Engineer: The target is a bacterial protein containing a regulator of ribonuclease activity B domain.

Target sequence: MTSTSTFISDQQHKENLELQLSMSPQTLEQLYEYGVSSSQSLKLEYFYYTNEQNKALSLSEPLVSLGYTSEFRQLEDAPGIYLITGWSTPVQATSDKINEWTAYMCSLGFKHDCEFDGWGTNPEQ

Starting nanobody, numbered sequentially along the chain: EVQLVESGGGLVQAGESLRLSCAASGSVNINSLVGWYRQPPGKQREGVAAIFNEDYEFYAESVKGRFAISKANAKNTVYLQMNSLRPEDTAVYYCKVMVRAKDYWGQGTQVTVSS

The two are predicted to dock like this:
């Protein structure tokens, strides 16, 4: 049985984008407190959710084309929900670059009906 | 940081209802996977219900039709409505949220259903 129900609506995307852009500078400030310099570039670990395996596969293609790693798995506690995660190429640790990247990731996910759930990093990479 | 506080547990008789609440610090949002779990006396913790994006609800077979999960984003709160309670529903109930693939758990609230 094939399901094509929309996972993230236009309104949910707008709300998530606003949220993620508000959170990314806070995460960056924590990295600065940890000793990361704004002249550094860091690989970022990204996270997405979606409701069909084919949507996860569809999103993975442009991510891999960017040079990112990409993998996905079904969540045990929510059958039919998939988590997509991986690591970006290095992004400069400045507010402008991180916000630009955050907005890009939100929009890319939305195009493939996948919801961006933020990022983390290893500051000692 | 995510912190979760459950409330609404207690002692009830079989057939009655209870509503559990899980209040979260400001990181519970529309892209969070939030669930309720329970640990019956002497048994392993088991999943009860989960909600994602307000639109996707999941239930254990043993509670389908009796329990309902819901989310109030404006209050950063997730609810579990438990109807037609049975003695076998007796357990400590926990909420959990997943944020960026990491699980955060509440402290638990006791639900006891007497026959």
């Amino acid at each position: 049985m094939t399901s094509t129900s929309t996972f993230i609506s236009d309104q949910q995307h707008k709300e998530n984008l606003e949220l993620q852009l508000s959170m990314s500078p806070q995460t960056l400030e924590q990295l600065y407190e940890y000793g990361v310099s704004s002249s550094q570039s860091l690989k970022l670990e990204y996270f997405y959710y979606t409701n069909e395996q084919n949507k996860a596969l569809s999103l993975s293609e442009p991510l891999v084309s960017l040079g990112y790693t990409s993998e996905f798995r079904q969540l045990e506690d929510a059958p039919g929900i998939y988590l997509i995660t991986g690591w970006s190429t290095p992004v400069q640790a400045t507010s402008d670059k991180i916000n630009e990247w955050t907005a890009y990731m939100c929009s890319l996910g939305f195009k493939h009906d996948c919801e961006f759930d933020g990022w983390g990093t290893n500051p000692e990479q | 940081e995510v912190q979760l506080v459950e409330s609404g547990g207690g002692l009830v008789q079989a057939g009655e209802s209870l509503r559990l609440s899980c209040a979260a610090s400001g990181s519970v949002n529309i892209n969070s996977l939030v669930g309720w779990y329970r640990q019956p006396p002497g048994k392993q913790r088991e999943g009860v219900a989960a909600i994602f994006n307000e639109d996707y609800e999941f239930y254990a077979e043993s509670v389908k039709g009796r329990f309902a999960i819901s989310k109030a984003n404006a209050k950063n709160t997730v609810y579990l409505q438990m109807n037609s309670l049975r003695p076998e529903d007796t357990a400590v109930y926990y909420c959990k949220v997943m944020v960026r693939a990491k699980d955060y758990w509440g402290q638990g609230t006791q639900v006891t259903v007497s026959s």

Analyst: All structures and binding changes here are a computational model's predictions, not observations.

Engineer: What do N29G, Y56M and R100W do together? Binder Asn29 grazes target Leu19. Tyr56 rests against the target's Phe7 and Ile81 and hydrogen-bonds to its Asn51, while Arg100 lies across its Phe47 and Asp117 through Trp119.

Analyst: They give a predicted loss. Trp100 retains most of arginine's contacts, but Gly29 makes none that last and Met56 keeps only target Phe7. Losing the tyrosine's ring and hydrogen bond may be the cost.

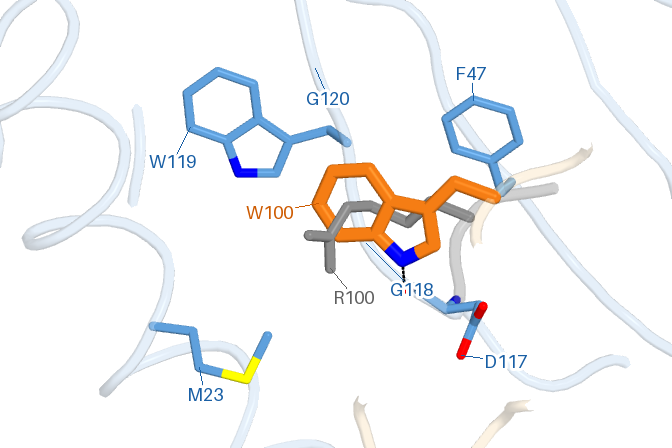
R100W beside target Phe47, Asp117 and Trp119, with the old side chain gray, the new orange and target residues blue. In every panel, a dashed line is a polar contact in that particular model; the description keeps to bonds found in a majority of the models.

Engineer: What about K96R with A101I? Binder Lys96 forms a salt bridge with target Asp77, and Ala101 touches target Phe47.

Analyst: Predicted binding is greatly reduced, and the placement becomes uncertain. Both side chains grow, so crowding is possible.

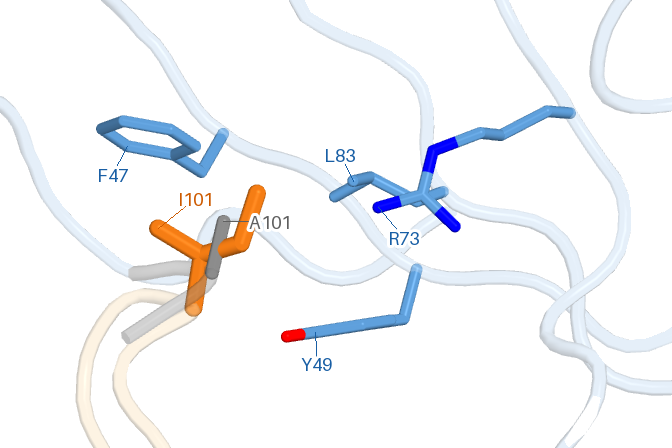
A101I near target Phe47, Tyr49, Arg73 and Leu83.

Engineer: And F52Y, in CDR2? Binder Phe52 sits against target Phe7 and Tyr49.

Analyst: It is predicted to bind more tightly and becomes the running best. Tyrosine keeps both aromatic contacts and adds a hydrogen bond to target Glu115, probably the source of the gain.

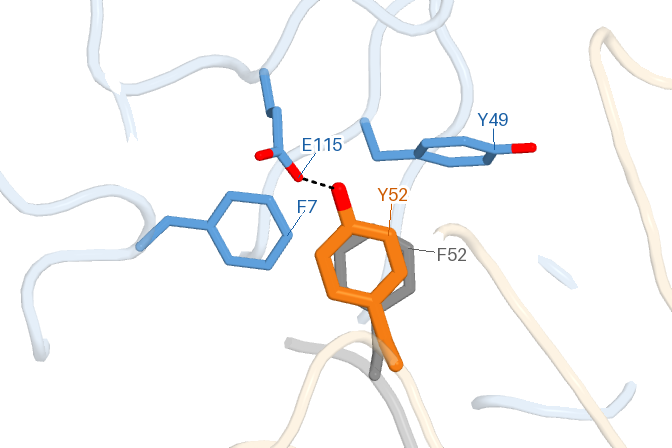
F52Y with target Phe7, Tyr49 and Glu115.

Engineer: Next come N53R and R100L. Binder Asn53 now only brushes target Gln12 and Glu115, while Arg100 still spans the Phe47 patch and hydrogen-bonds to target Asp117's backbone.

Analyst: The calculation favors the pair, so both carry forward. Arg53 forms a salt bridge with target Glu115 and a hydrogen bond to Phe7's backbone. Leu100 keeps only target Phe47 and Gly118. The new charge pairing is a plausible reason, though neither substitution is isolated.

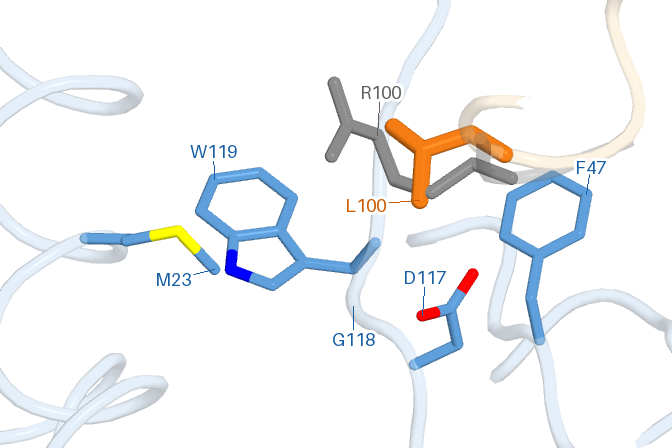
R100L beside target Phe47, Asp117, Gly118 and Trp119.

Engineer: How does F58I fare? Binder Phe58 covers target Ala78, Pro79 and Ile81.

Analyst: It is expected to hurt. Isoleucine loses target Pro79, and new hydrogen bonds elsewhere don't compensate. A flat ring probably covers this nonpolar loop better.

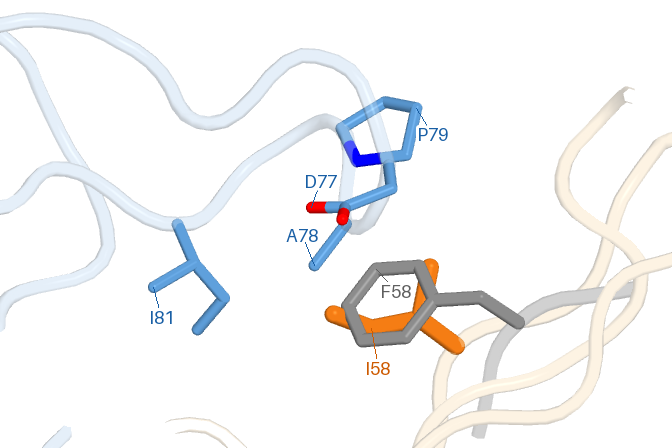
F58I against target Ala78, Pro79 and Ile81.

Engineer: Consider N29F, Y52A and L100P. Binder Asn29 skims target Leu19, Tyr52 engages target Phe7, Tyr49 and Glu115, and Leu100 meets target Phe47 and Gly118.

Analyst: The predicted loss is large, with no reliable binding arrangement. Alanine removes much nonpolar surface and proline could distort CDR3, but their effects can't be separated.

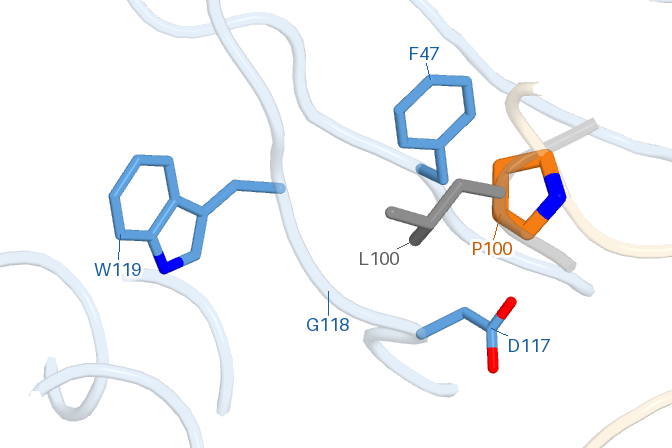
L100P, overlaid on the earlier design's pose, near target Phe47 and Gly118.

Engineer: What of S32G and L33F, in CDR1? Binder Ser32 grazes target Asp117, and Leu33 touches target Ala78.

Analyst: Predicted binding is essentially unchanged, so neither is kept. Gly32 has no lasting contact, while Phe33 adds target Tyr49, Leu75 and Ile81. More contact need not bring a predicted gain.

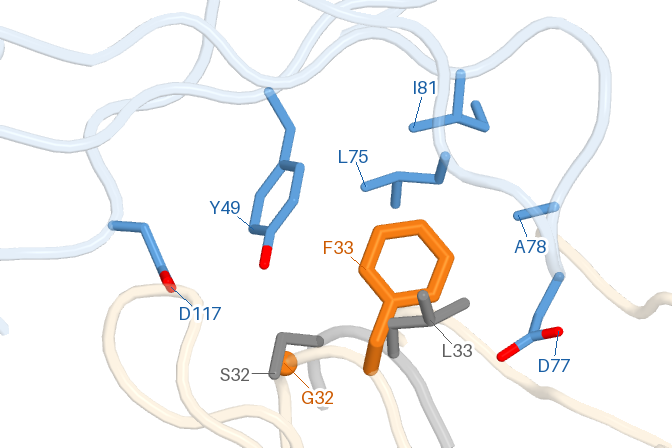
L33F and S32G with target Tyr49, Leu75, Ala78, Ile81 and Asp117.

Engineer: And S32G alone, replacing that serine near target Asp117?

Analyst: The calculation is again indifferent. The faint contact disappears, suggesting it contributes little.

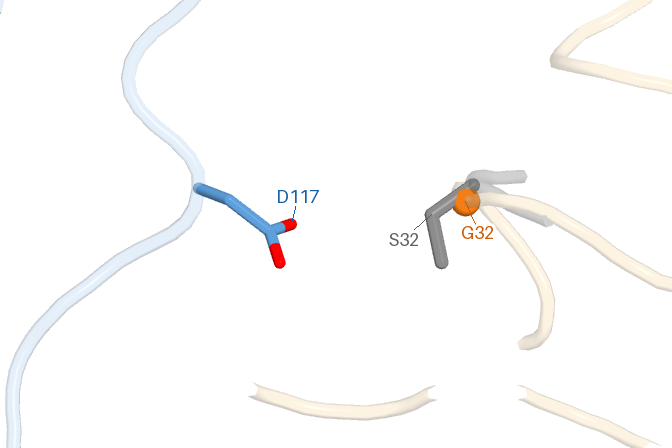
S32G near target Asp117.

Engineer: Does S32M, at the same serine, differ?

Analyst: Predicted binding stays about level. Methionine finds no steady partner, though binder Tyr56 gains a hydrogen bond to target Thr6's backbone. Ser32 stays.

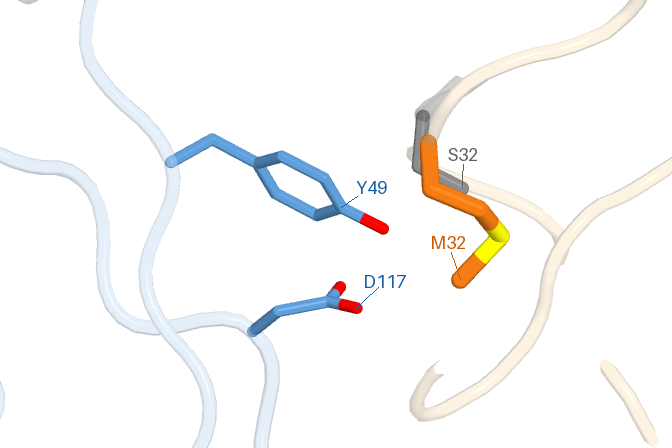
S32M near target Tyr49 and Asp117.

Engineer: What about Y52N? Binder Tyr52 lies against target Phe7 and Tyr49 and hydrogen-bonds to Glu115.

Analyst: It is strongly disfavored by the calculation, which cannot place the nanobody with confidence. A short polar side chain probably suits these hydrophobic neighbors poorly.

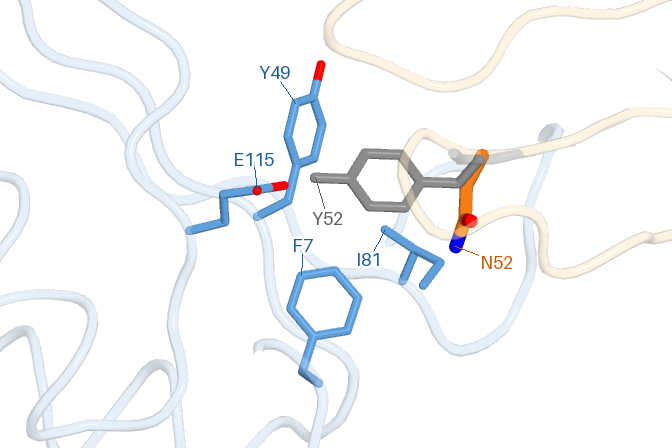
Y52N, overlaid on the earlier design's pose, with target Phe7, Tyr49 and Glu115.

Engineer: Take L33M, R53Y and F58E. Binder Leu33 touches target Ala78, Arg53 binds target Glu115 and Phe7's backbone, and Phe58 covers the target's Pro79 loop.

Analyst: Predicted binding falls sharply, and the pose is unreliable. Removing a salt bridge and putting a charge against a nonpolar patch could both contribute.

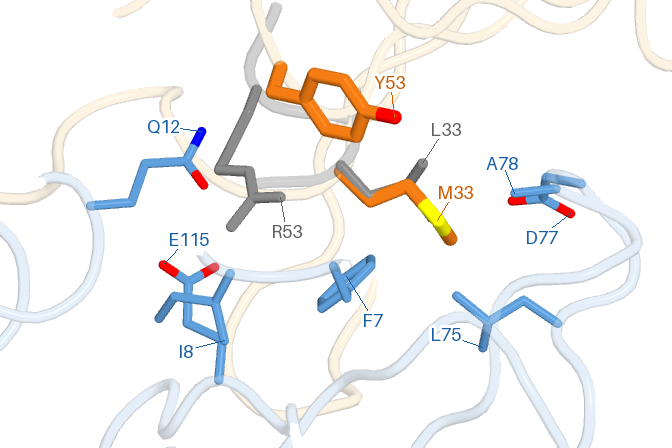
R53Y and L33M, overlaid on the earlier design's pose, with target Phe7, Ala78 and Glu115.

Engineer: How about S32G, V34A and Y52V? Binder Ser32 brushes target Asp117, Val34 has no steady target contact, and Tyr52 still engages target Phe7, Tyr49 and Glu115.

Analyst: Predicted binding is improved, making this the running best. Val52 meets target Ile81, Gly32 skims target Tyr49 and Asp117, and Ala34 stays out of contact. CDR1 gains hydrogen bonds: binder Ser27 to target Gln26, Asn29 to Asp117, and Asn31 to Glu115. The smaller residues may let that loop settle closer, though no one substitution can be credited.

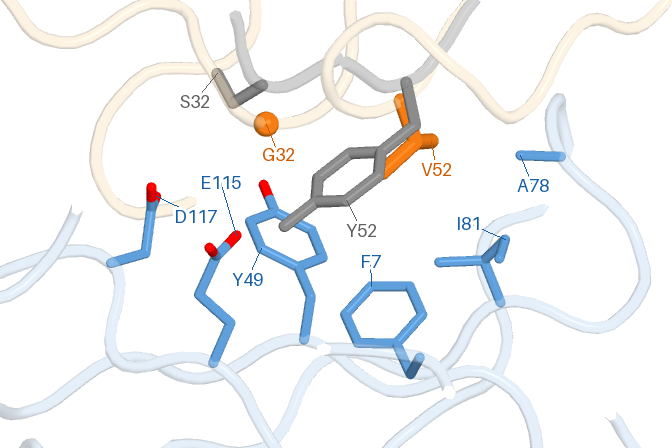
Y52V and S32G with target Tyr49, Ile81, Glu115 and Asp117.

Engineer: Now R53Q, K96P and L100Y? Binder Arg53 and Lys96 pair with target Glu115 and Asp77, and Leu100 meets target Phe47 and Gly118.

Analyst: They are expected to hurt badly, and no dependable pose emerges. Both positive charges go, and proline may disrupt the strand entering CDR3.

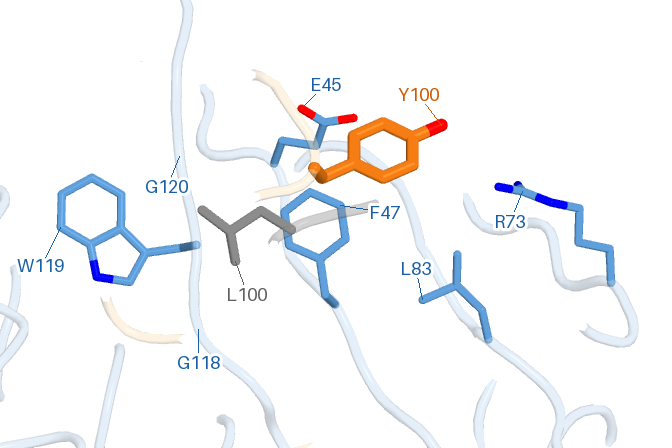
L100Y near target Phe47, Gly118 and Trp119.

Engineer: What about S27D, A50I and L100R? Binder Ser27 hydrogen-bonds to target Gln26, Ala50 touches target Asp77, and Leu100 rests on target Phe47 and Gly118.

Analyst: The variant is predicted to bind much more weakly. Ile50 keeps its contact, and Arg100 regains target Trp119 and Asp117's backbone. However, Asp27 loses the hydrogen bond, and binder Asn29 lets go of target Met23 and Asp117. A loosened CDR1 may be responsible.

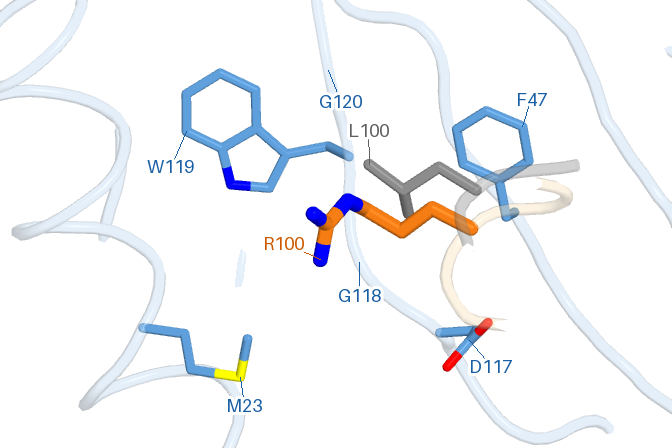
L100R with target Met23, Phe47, Asp117 and Trp119.

Engineer: And L33F, M98R and A101G? Binder Leu33 now touches target Leu75, Met98 sits against target Tyr49 and Leu75, and Ala101 meets target Phe47.

Analyst: That brings a large predicted loss. Phe33 adds contacts, but Gly101 hardly reaches target Phe47, and binder Ser27 and Asn29 lose hydrogen bonds. Arg98 lands near target Arg73, so charge repulsion is a likely contributor.

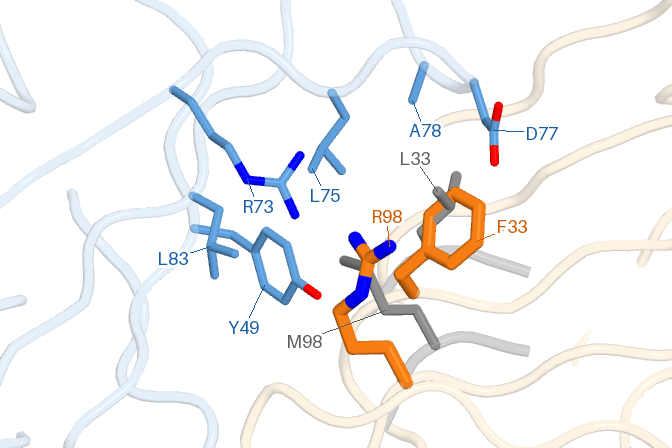
L33F and M98R with target Tyr49, Arg73, Leu75 and Asp77.

Engineer: What of R53G with L100R? Binder Arg53 holds target Phe7 and Glu115, while Leu100 touches target Phe47 and Gly118.

Analyst: The calculation strongly disfavors them. Gly53 loses those contacts. Arg100 again bonds to target Asp117's backbone while binder Asn29 detaches, hinting that the two compete there.

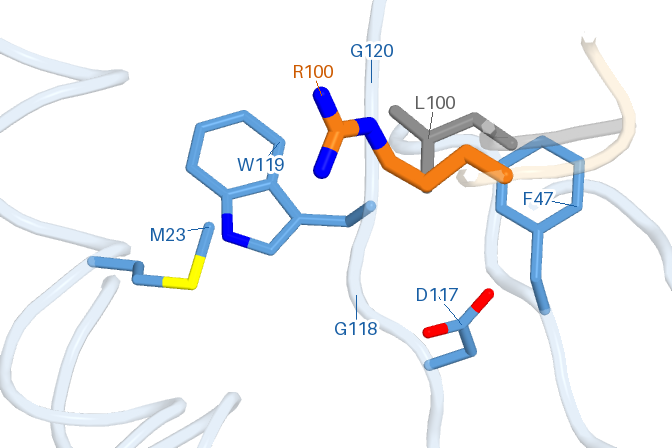
L100R beside target Met23, Asp117 and Trp119.

Engineer: And R53A alone, replacing that arginine at target Phe7 and Glu115?

Analyst: Predicted binding is greatly reduced. Alanine still touches target Phe7, but the salt bridge and backbone hydrogen bond vanish. As a single substitution, it points to those interactions as major contributors.

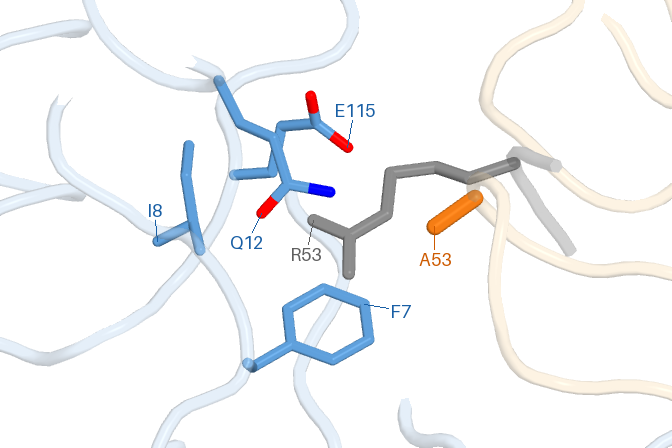
R53A with target Phe7 and Glu115.

Engineer: What does S27Y do? Binder Ser27 hydrogen-bonds to target Gln26.

Analyst: It yields a predicted loss. Tyrosine lies against target Met23 and Gln26 and bonds to Met23's backbone, but gives up the original hydrogen bond. Serine may fit this helix better, though the contacts alone don't explain the result.

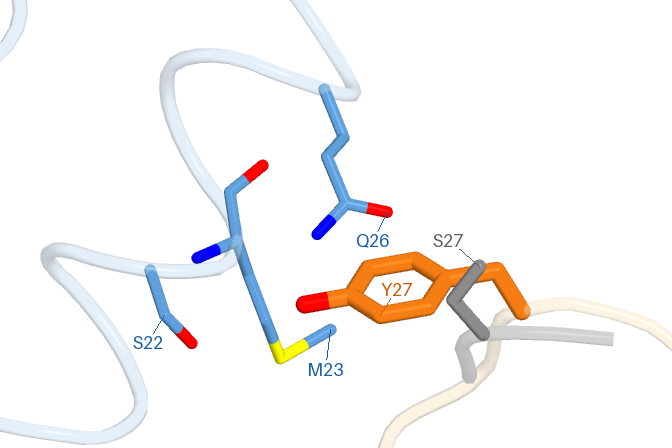
S27Y beside target Ser22, Met23 and Gln26.

Engineer: Which design is best overall?

Analyst: The one carrying S32G, V34A, F52V, N53R and R100L relative to the start. Its predicted gain is large, and its modelled interface is confident.

Final sequence: EVQLVESGGGLVQAGESLRLSCAASGSVNINGLAGWYRQPPGKQREGVAAIVREDYEFYAESVKGRFAISKANAKNTVYLQMNSLRPEDTAVYYCKVMVLAKDYWGQGTQVTVSS

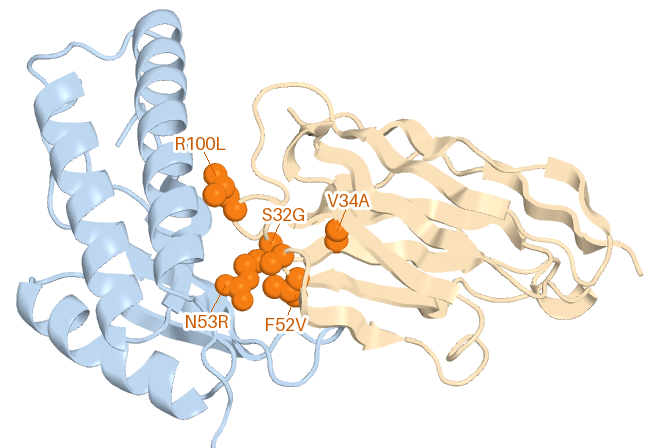
The final complex, with the target pale blue, the binder pale orange and side chains that differ from the start as orange spheres.

Engineer: So what does this target want from a binder?

Analyst: The predictions favor positive charges facing its acidic residues: binder Arg53 at target Glu115, the best-supported case, and Lys96 at Asp77, which binder Tyr37 also hydrogen-bonds.

They favor aromatic coverage, with binder Phe58 over target Ala78, Pro79 and Ile81, and probably Tyr56 at target Phe7 and Asn51. Nonpolar binder residues Leu33, Met98, Leu100 and Ala101 cover the target's Leu75, Tyr49 and Phe47. Binder position 52 seems to need hydrophobic surface, from a ring or from valine alongside Gly32 and Ala34. In CDR1, small polar residues at 27, 29 and 31 supply hydrogen bonds.

The predictions argue against removing Arg53, placing asparagine at 52, isoleucine at 58 or tyrosine at 27. With less certainty, since these came in combinations, they also disfavor replacing Lys96, putting a positive charge near target Arg73, or restoring Arg100 once binder Asn29 holds target Asp117.